The target is a STAS/SEC14 domain-containing protein from Cytophagales. Its binding site spans several loops and neighboring helices, mixing prolines and other nonpolar residues with charged ones. The binder is a 64-residue minibinder with two helices joined by a loop.

Target sequence: MISKSARSLYFENSIGRIWEEPEGFLRLEYRAGLREPVQFRALLTHAVQALSRRRWEKMLVDQREMAPLSPGEQEWMATEWLPRAVQEGGYRYGAILIANNVFARLAMNQYVMASRGQSHAYRTFETEETAVAWLLAQPKPLG

Starting binder: SREELLRRLFRAYRRYNRLADRWDRYLSENDDDEDDEEAKRLKRQVRRALERLVRLDEEYEASQ

Every structure and binding outcome here comes from computation rather than measurement. Each trial makes one or more swaps in the incumbent, the best binder design so far.

## Trial 1: L27→Y

Binder L27, in the first helix, rests against target P37. Does L27→Y bring stronger binding than the starting design offers?

Result: No; predicted binding is about the same. Tyrosine keeps target P37 and reaches V38 and R41, but binder D32 loses its salt bridge to target R41. Gains and losses may cancel, and the starting design stays.

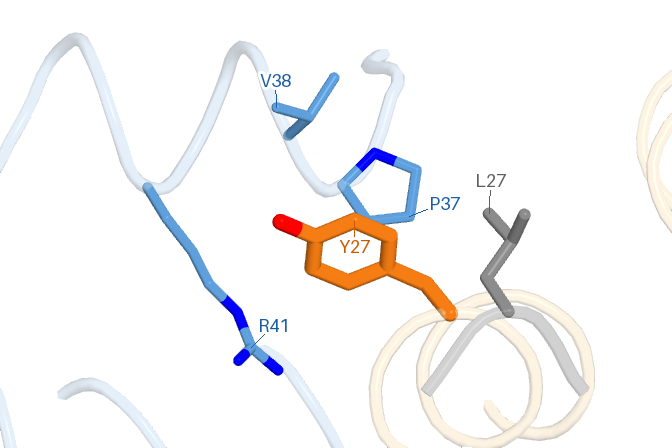
L27→Y beside target P37, V38 and R41, with the old side chain gray, the new one orange and target residues blue. Here and below, any dashes link polar atoms that lie close in one sampled model; the text counts only contacts that most of the models share.

## Trial 2: Y13→L/E34→M

Binder Y13, in the first helix, touches target P68, F103 and L106. Binder E34, in the loop, sits near the similarly charged target E36. Is Y13→L/E34→M harmful or helpful?

Result: Very harmful, the prediction suggests. Leucine retains only target F103. Methionine removes the charge repulsion and lies against target E36, which binder K43 stops packing against. Losing the broad aromatic ring is a plausible cause, though neither swap is tested alone.

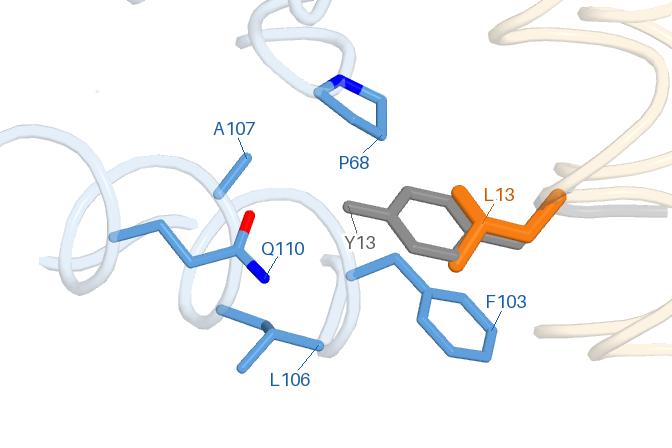
Y13→L with target P68, F103 and L106.

## Trial 3: Y13→I/D32→W

Binder Y13 spans target P68, F103 and L106, while the binder's loop residue D32 touches target V38 and pairs with R41. How would Y13→I/D32→W change engagement with the target?

Result: It greatly weakens predicted engagement. Isoleucine keeps target P68 and F103 but misses L106. Tryptophan covers target P37, V38 and R41 but cannot form the salt bridge. Either loss could contribute.

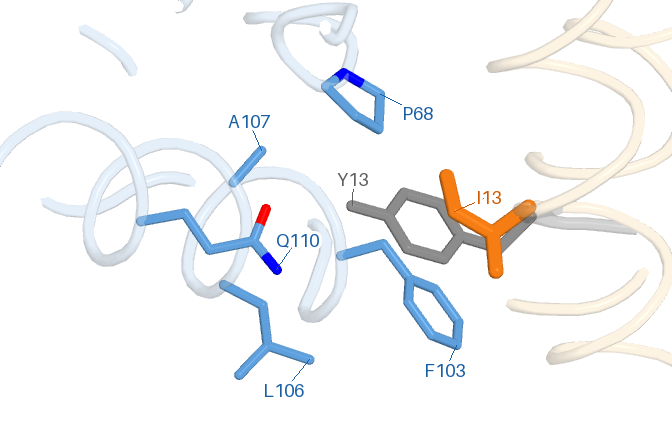
Y13→I with target P68, F103 and L106.

## Trial 4: S28→R/K43→R

Binder S28, in the first helix, has no lasting target contact. Binder K43, in the second, touches target L34 and forms a salt bridge with E36. Would S28→R/K43→R help or hurt the interaction?

Result: Help, by prediction, and this becomes the incumbent. R43 keeps lysine's contacts, and its broader charged group may suit target E36 better. Binder R28 lands near target R41, a pairing of like charges that does not explain a gain. Neither swap can take sole credit.

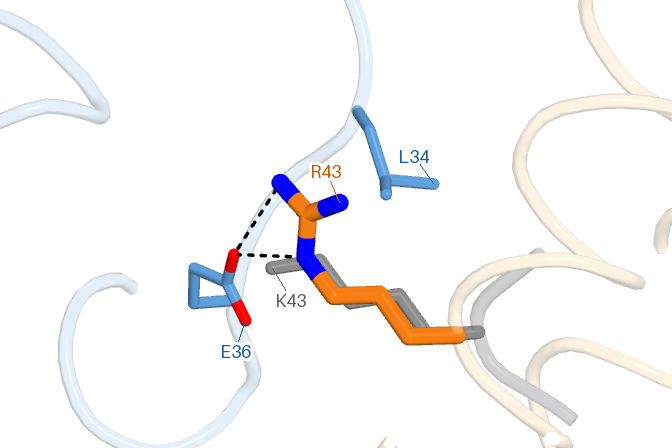
K43→R with target L34 and E36.

## Trial 5: R22→A/V46→T

Binder R22, in the first helix, has no regular partner on the target, while V46, in the second, leans on target L34. Would R22→A/V46→T hurt the binder's grip?

Result: No, it improves the predicted grip, and both swaps carry forward. Threonine, similar to valine in shape but more polar, still meets target L34. A22 makes no lasting contact, and binder Y16 loses its packing and backbone hydrogen bond with target P68. These contacts leave the gain unexplained.

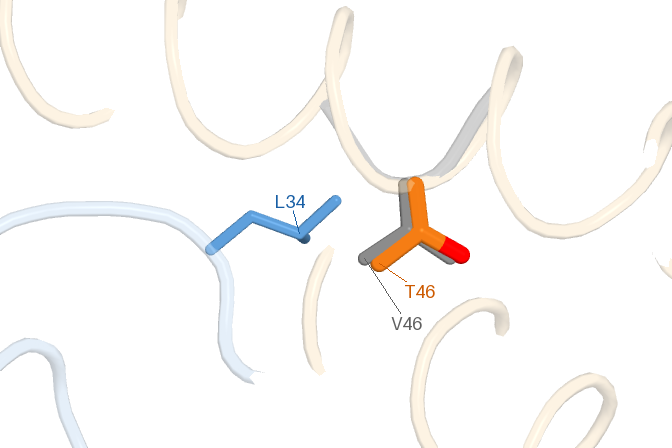
V46→T beside target L34.

## Trial 6: Y13→D/E34→F

In this incumbent, Y13 lies against target P68 and F103, and binder E34 touches target V38 near E36. Does Y13→D/E34→F bring stronger binding?

Result: No, predicted binding weakens sharply. Phenylalanine keeps target V38, while aspartate holds F103 but loses P68. A short, charged side chain probably suits this nonpolar patch poorly, although the loop swap may share the blame.

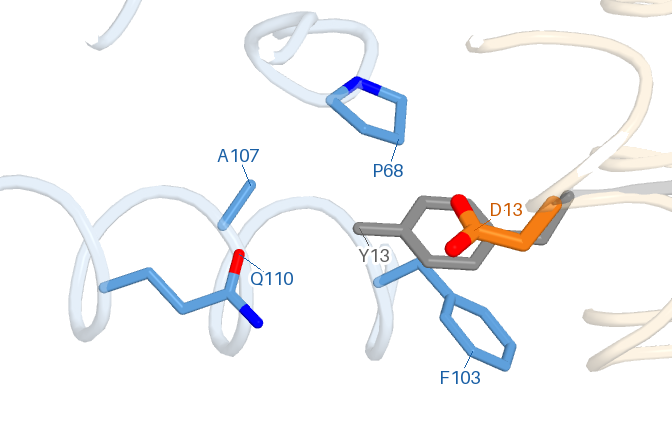
Y13→D with target P68, F103 and A107.

## Trial 7: A20→S/R28→M

In the binder's first helix, A20 grazes target S70, and R28 now lies against target R41 despite their shared charge. Is A20→S/R28→M harmful or helpful?

Result: Harmful, according to the prediction. Serine still only skims target S70, and methionine scarcely reaches R41. Arginine's packing may outweigh its repulsion, or serine may support the helix less well than alanine.

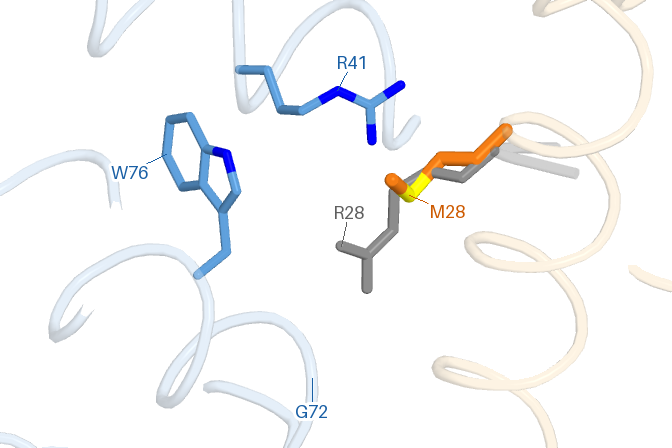
R28→M with target R41, G72 and W76.

## Trial 8: V54→E

Binder V54 sits in the second helix without a consistent target contact. How would V54→E change engagement?

Result: It leaves predicted engagement essentially unchanged. Glutamate finds no partner either. Binder D57 loses a hydrogen bond to target N101, apparently at little cost, and the incumbent stays.

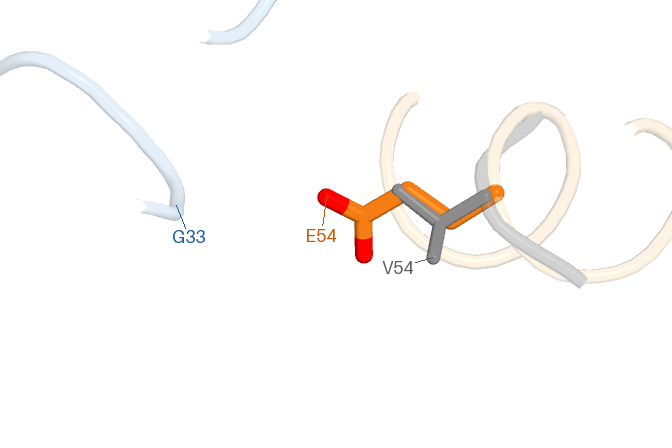
V54→E with target G33.

## Trial 9: F10→I

Binder F10, in the first helix, meets target F103. Would F10→I help or hurt the interaction?

Result: Neither, really, in the prediction. Isoleucine loses the contact, which suggests this ring is dispensable, perhaps because binder L9, Y13 and L53 also cover target F103. The incumbent keeps F10.

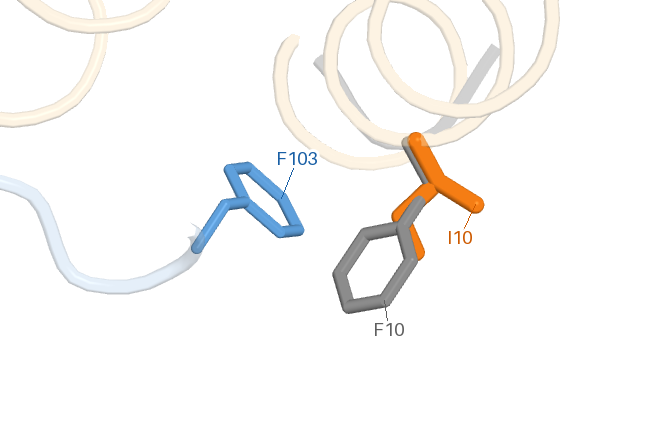
F10→I with target F103.

## Trial 10: L53→F

Binder L53, in the second helix, touches target P68 and F103. Would L53→F hurt the binder's grip?

Result: No, the predicted grip improves, making this the incumbent. Phenylalanine keeps both contacts and adds target N101, although binder L50 loses target A67. This lone swap earns the credit: the larger, flat ring probably fills the space by the target's proline and phenylalanine more fully.

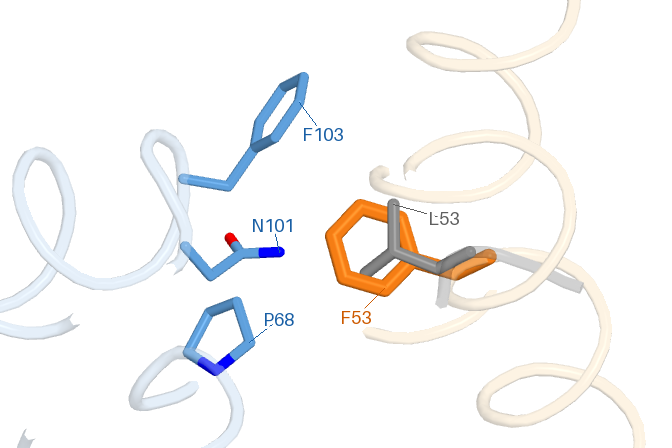
L53→F with target P68, N101 and F103.

## Trial 11: R18→A/E58→A

Binder R18 and E58, one in each helix, make no sustained contact with the target. Does R18→A/E58→A bring stronger binding?

Result: No; predicted binding roughly matches the incumbent's. Neither alanine engages the target, so these positions seem to matter little to the interface. The swaps are dropped.

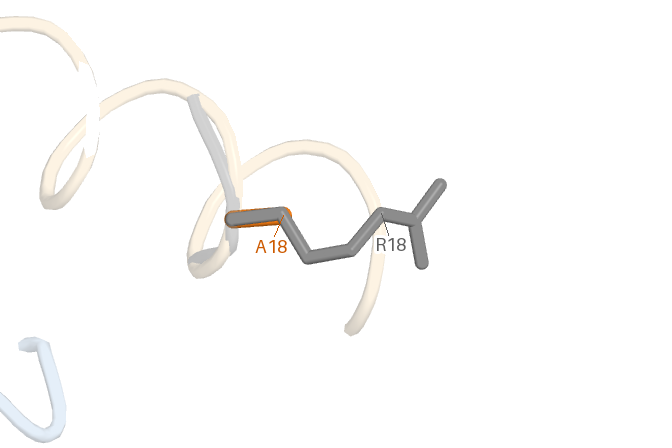
R18→A, with no target residue close enough to draw.

## Trial 12: Y16→F/L50→P

Binder Y16, in the first helix, brushes target R35 and P68. Binder L50, in the second, rests on target G33 and L34. Is Y16→F/L50→P harmful or helpful?

Result: Severely harmful, by prediction. F16 reaches target L34, but proline hardly meets it, and binder R43 and T46 both lose it. Binder W23 also loses target R35. Proline lacks the backbone hydrogen a helix needs, so distortion is a likely cause, though the two swaps are not separated.

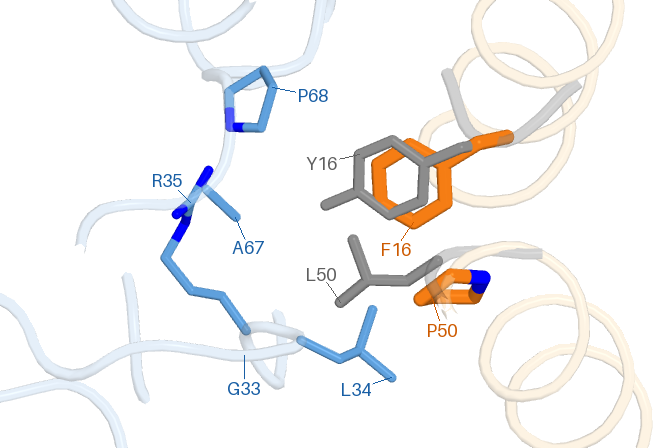
Y16→F/L50→P with target G33, L34, R35 and P68.

## Trial 13: D24→S

Binder D24, in the first helix, touches target P37 and forms a salt bridge with R41. How would D24→S change engagement?

Result: Predicted engagement stays about level. Serine keeps target P37 and gives up the salt bridge, perhaps cheaply because binder D32 also pairs with target R41. The incumbent keeps D24.

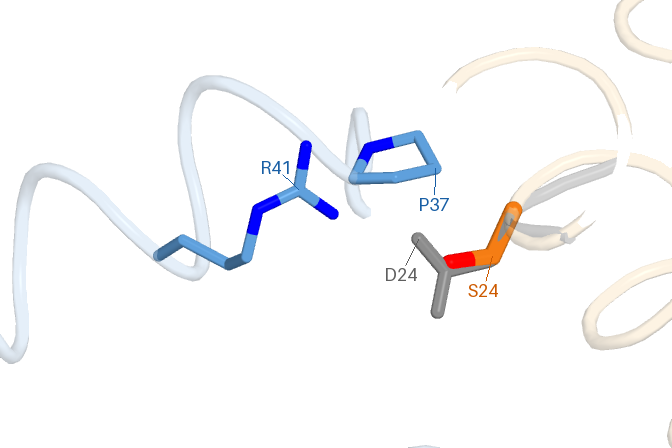
D24→S with target P37 and R41.

## Trial 14: V54→E beside F53

Binder V54 still lacks a target partner, but its neighbor is now F53. Would V54→E help or hurt in this setting?

Result: Neither, as computed. Glutamate again makes no lasting target contact, which probably explains why the added charge matters so little. Valine stays.

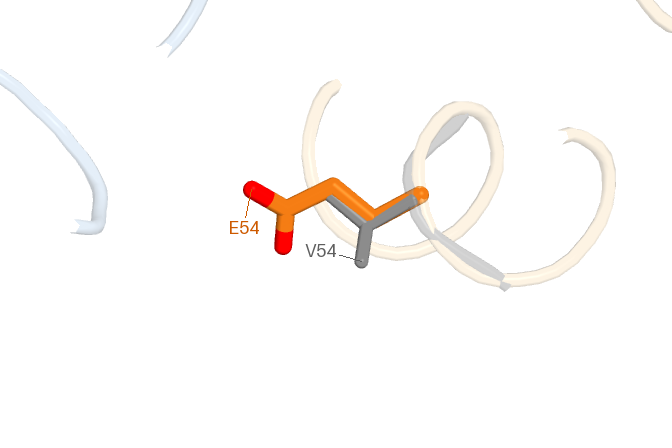
V54→E, with no target residue near enough to show.

## Trial 15: E37→A/D57→N

In the binder's second helix, E37 has no stable target contact and D57 hydrogen bonds to target N101. Would E37→A/D57→N hurt the binder's grip?

Result: No, binding is predicted to hold steady. A37 remains unengaged, N57 trades the hydrogen bond for contact with target F103, and binder L50 regains target A67. The exchange looks roughly even, and the incumbent stands.

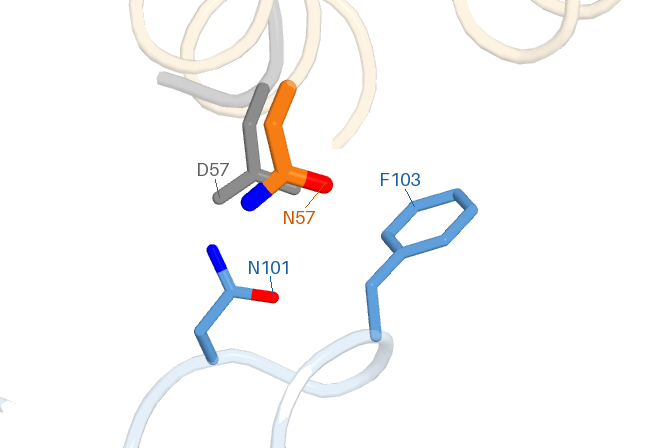
D57→N with target N101 and F103.

## Trial 16: L9→V/R25→D

In the binder's first helix, L9 touches target F103, while R25 has no regular target partner. Does L9→V/R25→D bring stronger binding?

Result: No; modelled binding is much like the incumbent's, and neither swap is kept. Valine still reaches target F103, so a smaller nonpolar group seems sufficient, and D25 finds no partner. Binder D57 gains contact with target F103, while binder R28 stops packing against target R41.

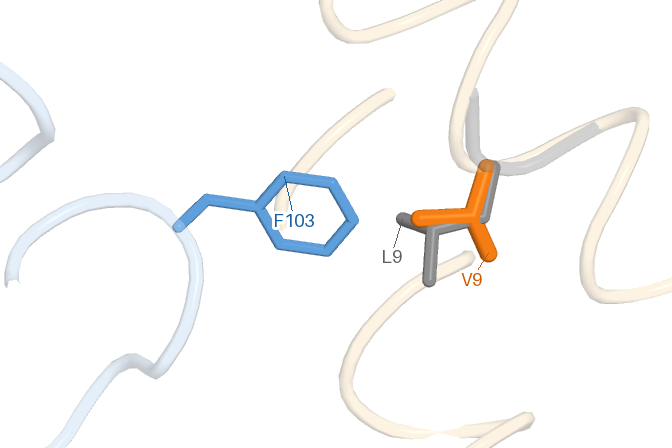
L9→V beside target F103.

## Trial 17: Y13→W/D21→Q

Binder Y13 contacts target P68 and F103. Further along that helix, D21 touches target P71 and hydrogen bonds to S70 and the backbone of G72. Is Y13→W/D21→Q harmful or helpful?

Result: Neither, the prediction suggests, so the incumbent stays. Tryptophan keeps tyrosine's contacts and adds target L106. Glutamine loses the hydrogen bonds and only grazes target P71 and G72. Both swaps may be tolerated, or a gain from one may hide a loss from the other.

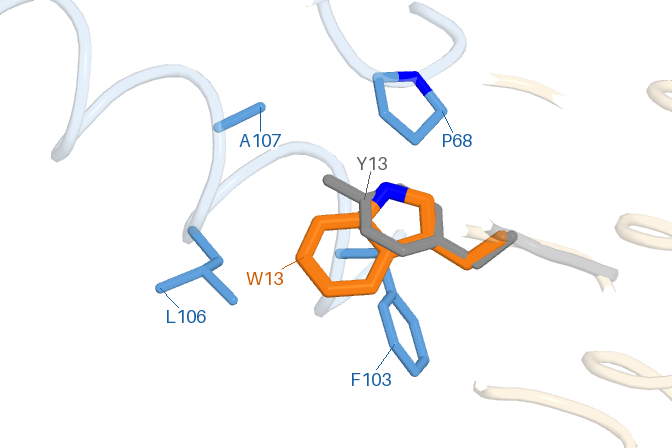
Y13→W with target P68, F103 and L106.

## What this target wants

The best design comes from trial 10 and carries R22→A/S28→R/K43→R/V46→T/L53→F. Its predicted binding is far better than the starting design's, and its interface is modelled with confidence.

Final binder: SREELLRRLFRAYRRYNRLADAWDRYLRENDDDEDDEEAKRLRRQTRRALERFVRLDEEYEASQ

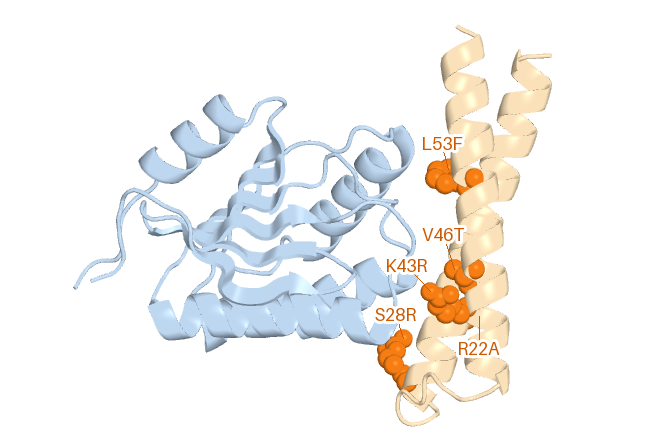
The final complex, with the target pale blue, the binder pale orange and side chains that differ from the start as orange spheres.

Against target P68 and F103, the predictions favor large aromatic side chains. Phenylalanine at binder position 53 is the only gain traced to a single swap. At position 13, designs with tyrosine or tryptophan hold up, while those with leucine, isoleucine or aspartate fare far worse, always alongside another swap. Binder positions 9 and 10 accept smaller nonpolar residues.

Around target L34 and E36, the favored design has leucine at binder position 50, threonine at 46 and a salt-bridging arginine at 43. Binder W23 spans target L34 through P37, though no trial tests it.

Near target R41, the predictions favor keeping binder R28 and the acidic D32, on evidence from paired swaps, while D24's salt bridge appears optional. Binder D21 supplies hydrogen bonds at target S70 and G72, of uncertain individual value.

The predictions argue against proline at binder position 50, losing the ring at 13, and assuming that an extra contact or the removal of a like charge must improve a design.